Researcher: A loop cysteine, with a tryptophan nearby, marks this site on a glutathione peroxidase from Pseudomonadota.

The target is: MRLAMLALATPVLLAACSEATAGPKEDAPTPPAAQETGIAMSATEFTSIDGKPLNLTGLNAKAILVVNTASRCGYTPQYAGLQELYEANKADGLVIVGVPSNDFGGQEPGSEEDVKSFCEINYGVTFPLTKKYAVTGPDQHPFYKAAVTTLGEPAQPKWNFHKILVRADGTPIKAYPSSVKPGDKALAADIEAALGS

The starting 76-residue minibinder is: MSDEPVTDAEVDALIAQLRPLFDRALAETGGDYIEATYRVMAEIEARTDGESEEELRRVHTAMFPLIMEAQRRARQ

Here is the predicted structure of the unmutated complex.
């Protein structure tokens, strides 16, 4: 018993033998210390117009409509239809994400604050907007490369107000050219199907 | 393809060409400038090759002030 005091601490042999020494955990999957902006953006990861993270998979959406936009375009009235589409479907899990871009005709020249003000004042836009991004060419946001890989060439924007329907998990489903109105019946049916209604 | 910016003179000339088309479409749609825009764009596409990015740039640049004028009037 007197010696057993020392032996009681020794069941430790069993505990010490239990590999409680977790294996080498220094195999962090990636070096998180590597700065991320210099590596690559994920295809679902944007920065909001307010400078906050905006991840398509983090929106609690059932379906997402991604629309590249411009404030000085002949299709600028589509903002009104997009807002109506959003209001009609947001309770069912639709999110619309506007991606302002200057790629087509230089038709988004203003600052992010100017874009936000234009959309709110003129069209009452309440769906999220990203920062300005390239949506075509070698510097296009990775989302558009991923969309083209999944859907083919129809997913590549050719003008302002091109639309891409996306699942909750960020998977592109279908693309719609700029001339397709937000009120288009086929678009509405595709959104309803994606929402599970 | 040429990425040359649209000149002010080219924009003004195109606005002058588009204005009567847009005014007619506004009258036909009862002042619905959104539908009027779609009608003008469809008519332009039917009359031209419609596929040139440069032509799209010119048309959309010229249409924007016409649309904003119509929107402003509709809100008054």
């Amino acid at each position: 018993m007197r010696l057993a005091m020392l032996a009681l601490a020794t069941p430790v042999l069993l505990a010490a033998c239990s590999e409680a020494t977790a294996g080498p955990k220094e195999d962090a999957p990636t070096p998180p210390a590597a700065q991320e902006t210099g590596i690559a953006m994920s295809a679902t990861e944007f920065t909001s117009i307010d400078g906050k993270p905006l991840n398509l998979t983090g929106l609690n959406a059932k379906a997402i409509l991604v629309v590249n936009t411009a404030s000085r375009c002949g299709y600028t009235p589509q903002y009104a239809g997009l807002q109506e589409l959003y209001e009609a479907n947001k309770a069912d899990g639709l999110v619309i994400v506007g991606v302002p871009s200057n790629d087509f005709g230089g038709q988004e020249p203003g600052s992010e604050e100017d874009v936000k003000s234009f959309c709110e004042i003129n069209y009452g836009v309440t769906f999220p907007l990203t920062k300005k991004y390239a949506v075509t060419g070698p510097d296009q946001h990775p989302f558009y490369k991923a969309a083209v890989t999944t859907l083919g060439e129809p997913a590549q924007p050719k003008w302002n107000f091109h639309k891409i329907l996306v699942r909750a998990d960020g998977t592109p489903i279908k693309a719609y050219p700029s001339s397709v109105k937000p009120g288009d019946k086929a678009l509405a049916a595709d959104i309803e199907a994606a929402l599970g209604s | 393809m040429s990425d040359e910016p649209v000149t002010d003179a080219e924009v003004d000339a195109l606005i002058a060409q588009l204005r009567p088309l847009f005014d007619r479409a506004l009258a036909e749609t009862g002042g619905d400038y959104i539908e009027a825009t779609y009608r003008v764009m469809a008519e332009i596409e039917a009359r031209t090759d419609g596929e040139s990015e440069e032509e799209l740039r010119r048309v959309h640049t010229a249409m924007f002030p016409l649309i904003m004028e119509a929107q402003r009037r509709a809100r008054q």

How do they meet?

Modeller: All structures and binding outcomes here are computed predictions, not measurements. Binder helix 2 lies against target Y75, P77 and K181, while helix 3 sets H60 against target C73 and W159. Each variant is compared with the parent, the best design so far.

Researcher: What does Y38W do in helix 2?

Modeller: Predicted binding is essentially unchanged, so tyrosine stays. Either ring rests on target Y75, Q78 and K181.

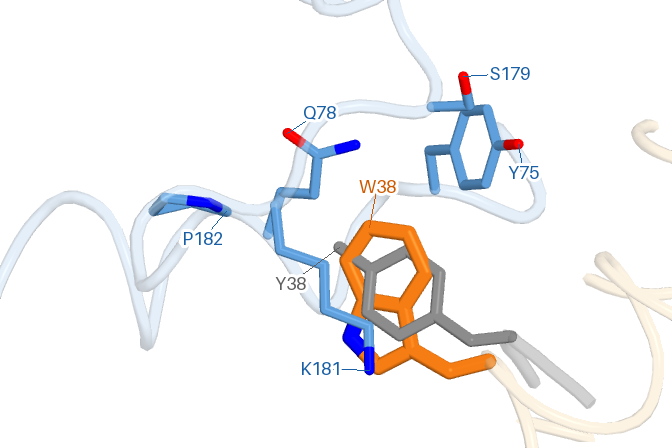
Y38W near target Y75, Q78 and K181, with the old side chain gray, the new orange and the target blue. Only one of the repeated predictions is pictured each time, with dashes for its possible hydrogen bonds; a bond that most other predictions lack is treated as absent in the text.

Researcher: And R57T in helix 3?

Modeller: Predicted binding is greatly improved, making this the parent. Both residues touch target G105, but binder E53 and H60 gain hydrogen bonds to the target backbone, while binder Q71 loses one to target N122. The shorter side chain may let the helix settle closer.

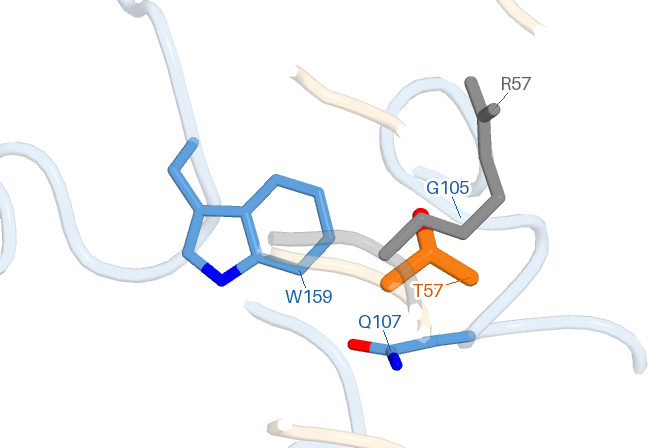
R57T near target G105, Q107 and W159.

Researcher: What about T37S/E53R/T57R?

Modeller: It scores far below the parent, with no reliable pose. Restoring R57 is the likely culprit, though the swaps are not separated here.

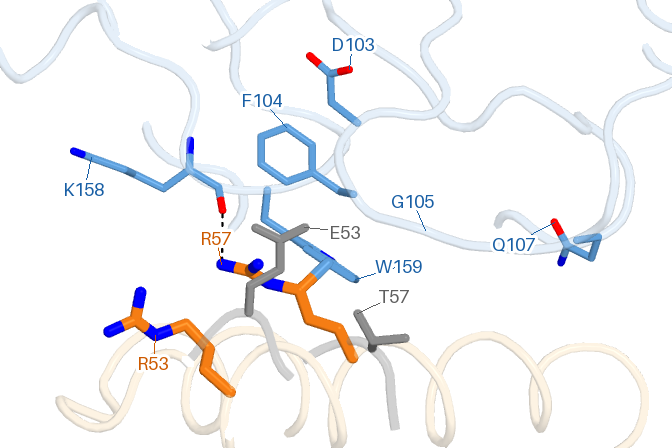
T57R and E53R near target F104, G105 and W159.

Researcher: How does A42D/E53R/Q71M fare?

Modeller: It is a better predicted binder and becomes the parent. In helix 2, D42 adds a salt bridge to target K181. M71 packs against target N122 and Y123, which glutamine only grazed. R53 still touches target F104 and W159 but loses the hydrogen bond to G105. No single swap can take the credit.

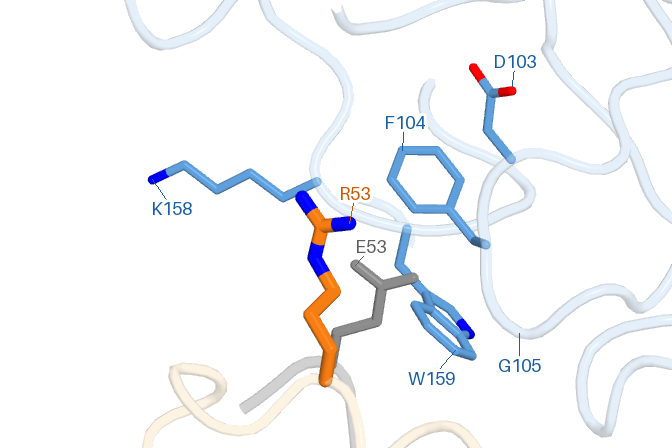
E53R near target F104, G105 and W159.

Researcher: And D42Q/L56M/F64E?

Modeller: The predicted effect is strongly negative, and no dependable pose emerges. The salt-bridging charge goes, as does the ring lying on target R72 and F118; either loss could matter.

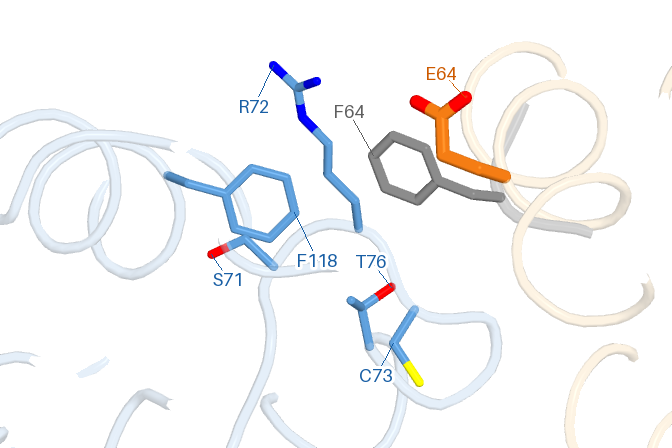
F64E laid onto the parent's pose, near target R72 and F118.

Researcher: What happens with T57R/M71R?

Modeller: Predicted binding is sharply reduced. R71 hydrogen-bonds to target I121 and N122 but leaves Y123, and binder R75 loses its bonds to that backbone. The two arginines may compete, though R57, still on target G105, is also suspect.

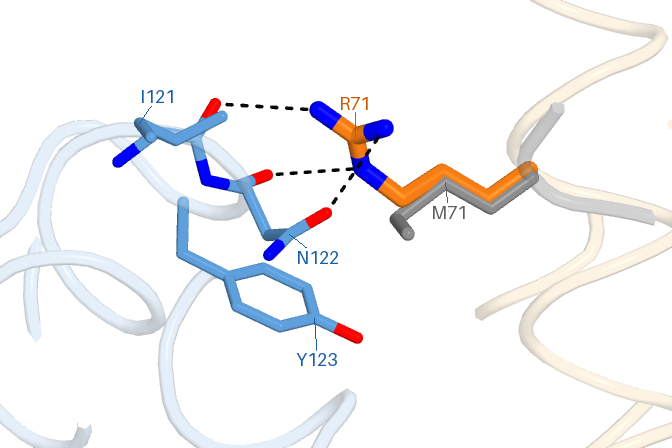
M71R near target I121, N122 and Y123.

Researcher: And I34D/E45K/F64R?

Modeller: This is a far poorer predicted binder, without a trustworthy pose. Charges replace hydrophobic side chains on target P77 and F118, a plausible cause, while the charge beside target Y75 is also reversed.

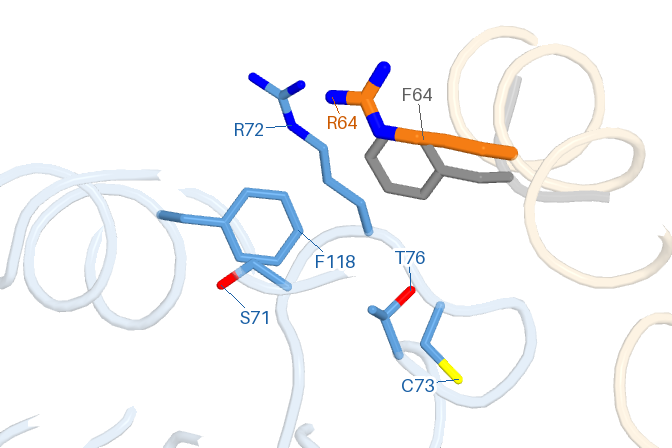
F64R laid onto the parent's pose, near target R72 and F118.

Researcher: What does Y38D do?

Modeller: It is predicted to be damaging. Aspartate still touches target K181 but loses Q78. Since tryptophan is tolerated, a broad ring seems more useful here than a negative charge.

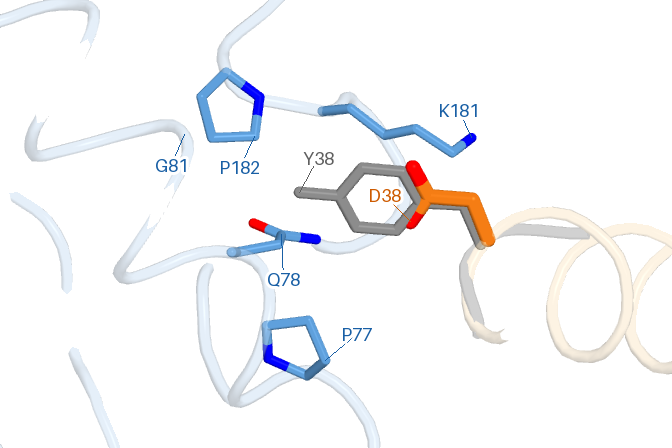
Y38D near target Q78 and K181.

Researcher: How about T37S alone, in helix 2?

Modeller: It scores above the parent and replaces it. Serine, a methyl group smaller, only brushes target P77, where threonine packed. The contacts do not explain the gain.

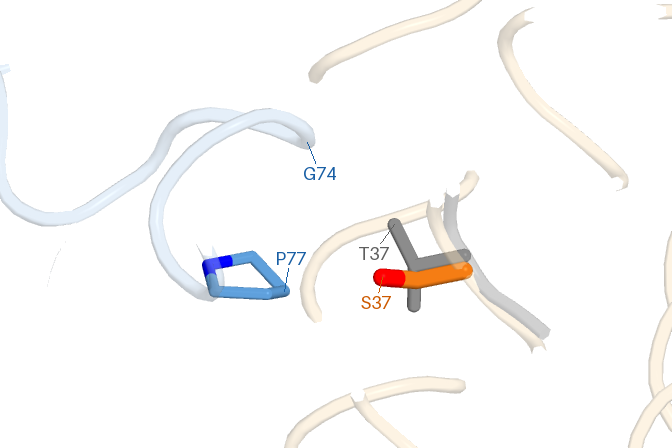
T37S near target G74 and P77.

Researcher: And F64A in helix 3?

Modeller: Predicted binding is reduced. Alanine keeps target R72 but loses S71 and F118. New contacts elsewhere apparently cannot make up for the ring.

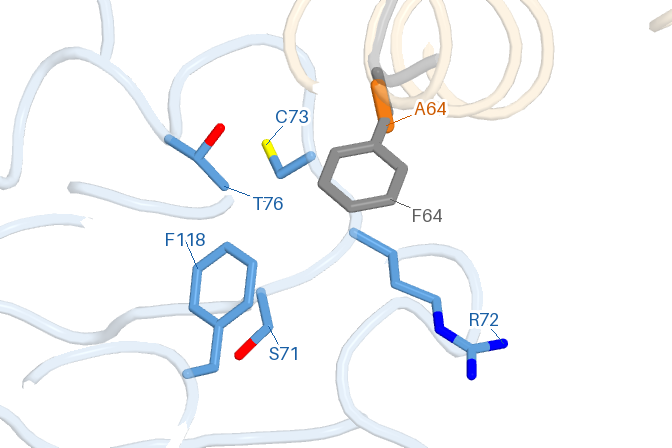
F64A near target S71, R72 and F118.

Researcher: What comes of Q17E/T48S/T61R?

Modeller: The set is predicted to be tolerated, and the parent stays. Binder positions 17, in helix 1, and 48, in a loop, make no lasting target contact. Position 61 trades a hydrogen bond to target Q107 for one to the G105 backbone.

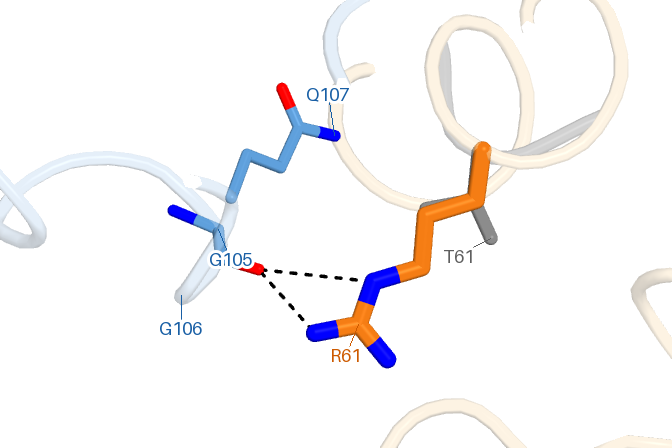
T61R near target G105 and Q107.

Researcher: And Y38N/E45W/H60Y?

Modeller: It scores far below the parent and has no convincing pose. The parent's H60 nestles among target C73, G74, Y75 and W159, hydrogen-bonding to G74 and W159. Tyrosine may be too large there, but losing the binder's Y38 ring or adding bulk at 45 could contribute.

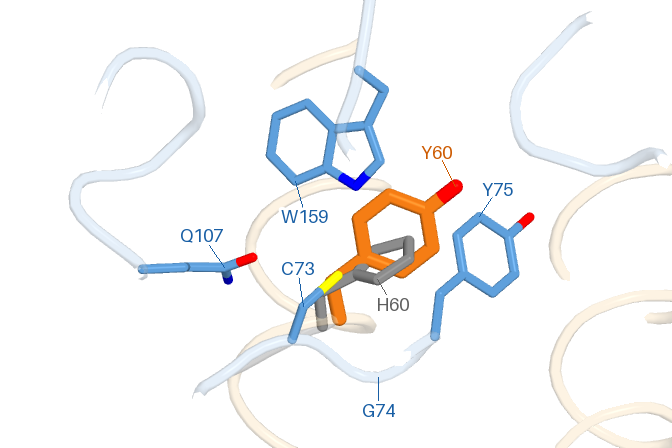
H60Y laid onto the parent's pose, near target C73, G74 and W159.

Researcher: What about I34F in helix 2?

Modeller: Predicted binding is greatly reduced. Phenylalanine still meets target P77 and A80, but the pose shifts. Despite some new contacts, binder Y38 loses target P77 and binder M41 loses target Y75. The ring probably pushes the helix out of place.

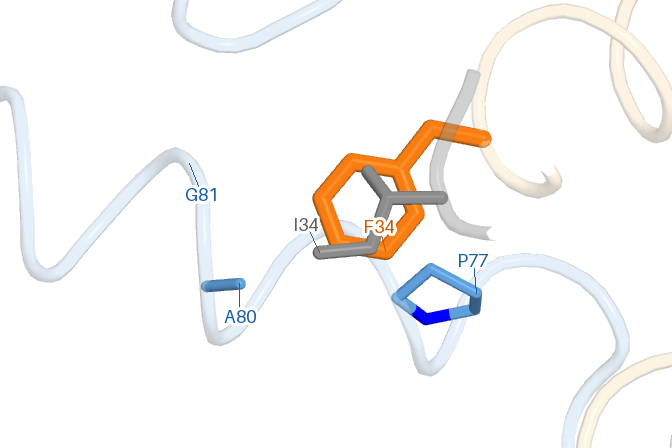
I34F near target P77 and A80.

Researcher: How does T61H/R75L fare?

Modeller: The pair is predicted to be very damaging. Leucine cannot keep arginine's hydrogen bond to the target N122 backbone, position 61 switches from target Q107 to G105, and binder H60 loses a backbone bond. Arginine at 61 made the same switch in a tolerated variant, so suspicion falls on R75L.

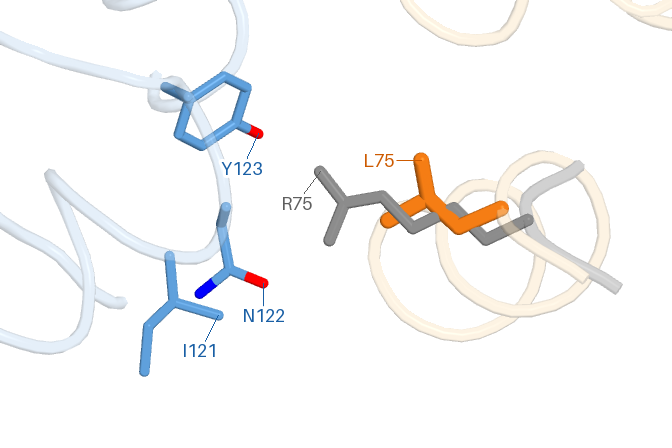
R75L near target I121 and N122.

Researcher: And T61R/P65I?

Modeller: Predicted binding is about the same, so neither is adopted. R61 only skims target G105 and Q107, giving up threonine's hydrogen bond. Neither residue at 65 holds a target contact.

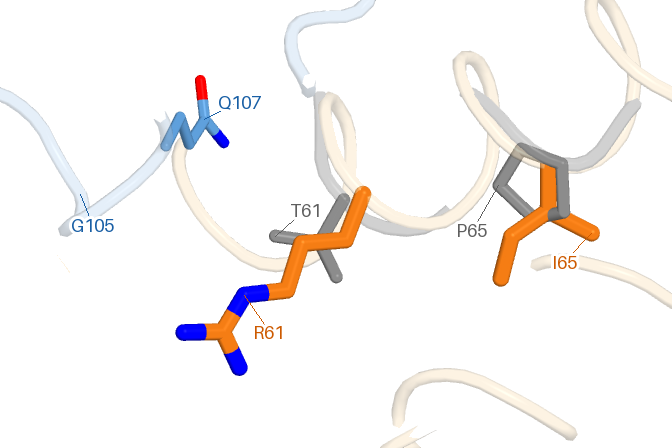
T61R and P65I with target G105 and Q107.

Researcher: What about L56K/P65I?

Modeller: The predicted effect is positive, and both carry forward. Lysine lies on target W159 as leucine did, perhaps adding a cation–π attraction, and binder S37 now packs against target P77. Removing proline could steady helix 3, but neither swap is tested alone.

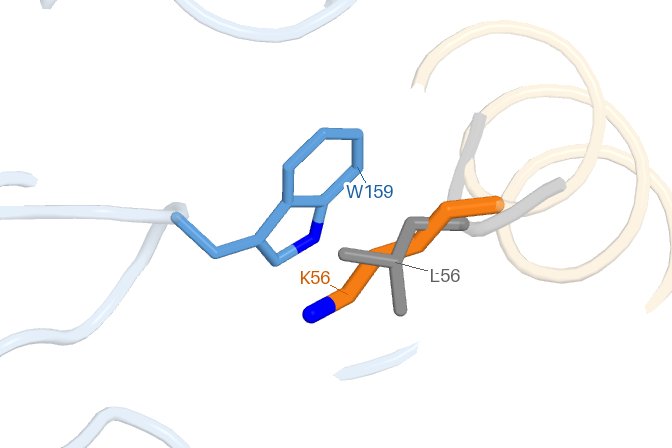
L56K beside target W159.

Researcher: And I15V in helix 1?

Modeller: It scores level with the parent, which stays. Neither side chain engages the target.

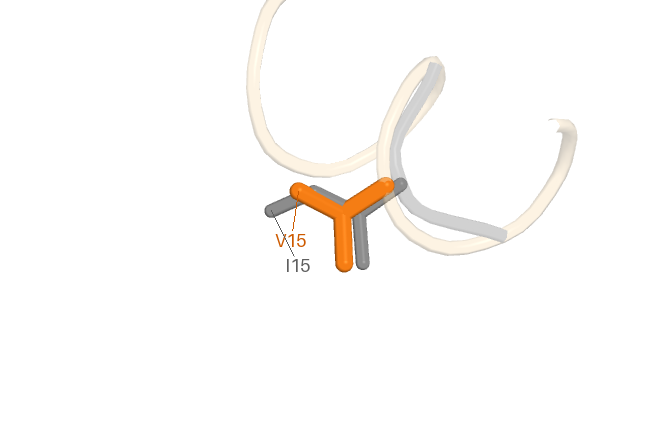
I15V, with no target residue close enough to draw.

Researcher: What does M41L/D42Y/R75N do?

Modeller: It gives a much poorer predicted binder. L41 keeps target Y75 and adds G74, while Y42 reaches target S179 but forfeits the K181 salt bridge. N75 loses the bonds to target I121 and N122, and binder F64 leaves target F118. Any of these losses could be responsible.

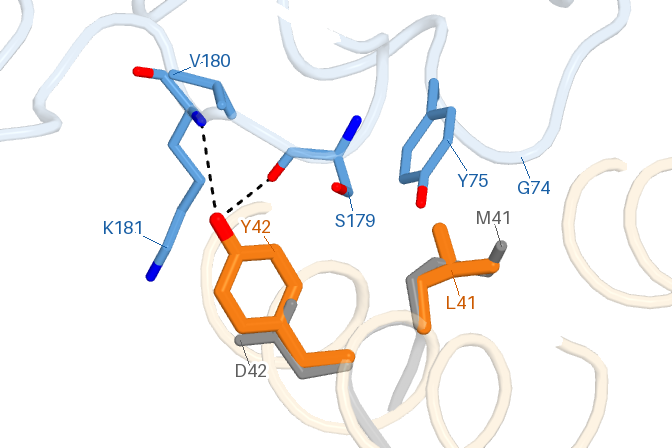
D42Y and M41L near target Y75, S179 and K181.

Researcher: Which design comes out best?

Modeller: The one carrying T37S/A42D/E53R/L56K/R57T/P65I/Q71M, which scores far above the start and has a confidently predicted interface.

Its sequence is: MSDEPVTDAEVDALIAQLRPLFDRALAETGGDYIEASYRVMDEIEARTDGESREEKTRVHTAMFILIMEAMRRARQ

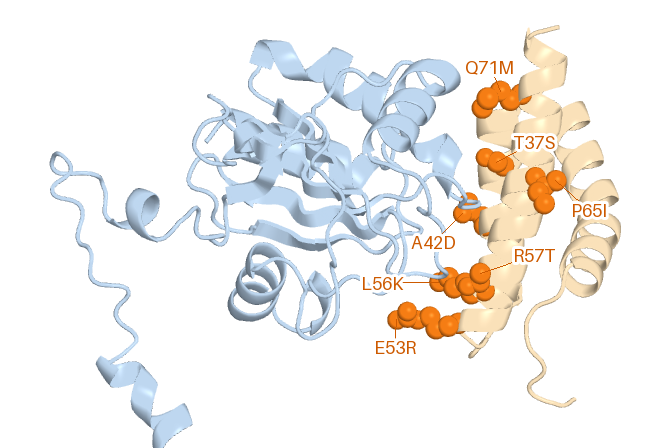
The final complex, with the target pale blue, the binder pale orange and side chains that differ from the start as orange spheres.

Researcher: So what does this target want from a binder?

Modeller: On helix 3, the predictions favor threonine over arginine at 57, against target G105, and an aromatic ring at 64, against target R72 and F118. On helix 2, they favor isoleucine at 34 and a small serine at 37 beside target P77, with an aromatic at 38 across target Q78 and K181. Single swaps support each of these.

Less certainly, because the evidence comes from combined swaps, they favor histidine at 60 between target C73 and W159, aspartate at 42 for target K181, lysine at 56 on target W159, methionine at 71 on target Y123, and arginine at 75 to reach the target backbone at I121 and N122.

They disfavor a bulky ring at binder position 34, arginine at 57 and removing the rings at 38 or 64, and probably also replacing H60 or R75 or putting charges at 34 and 64.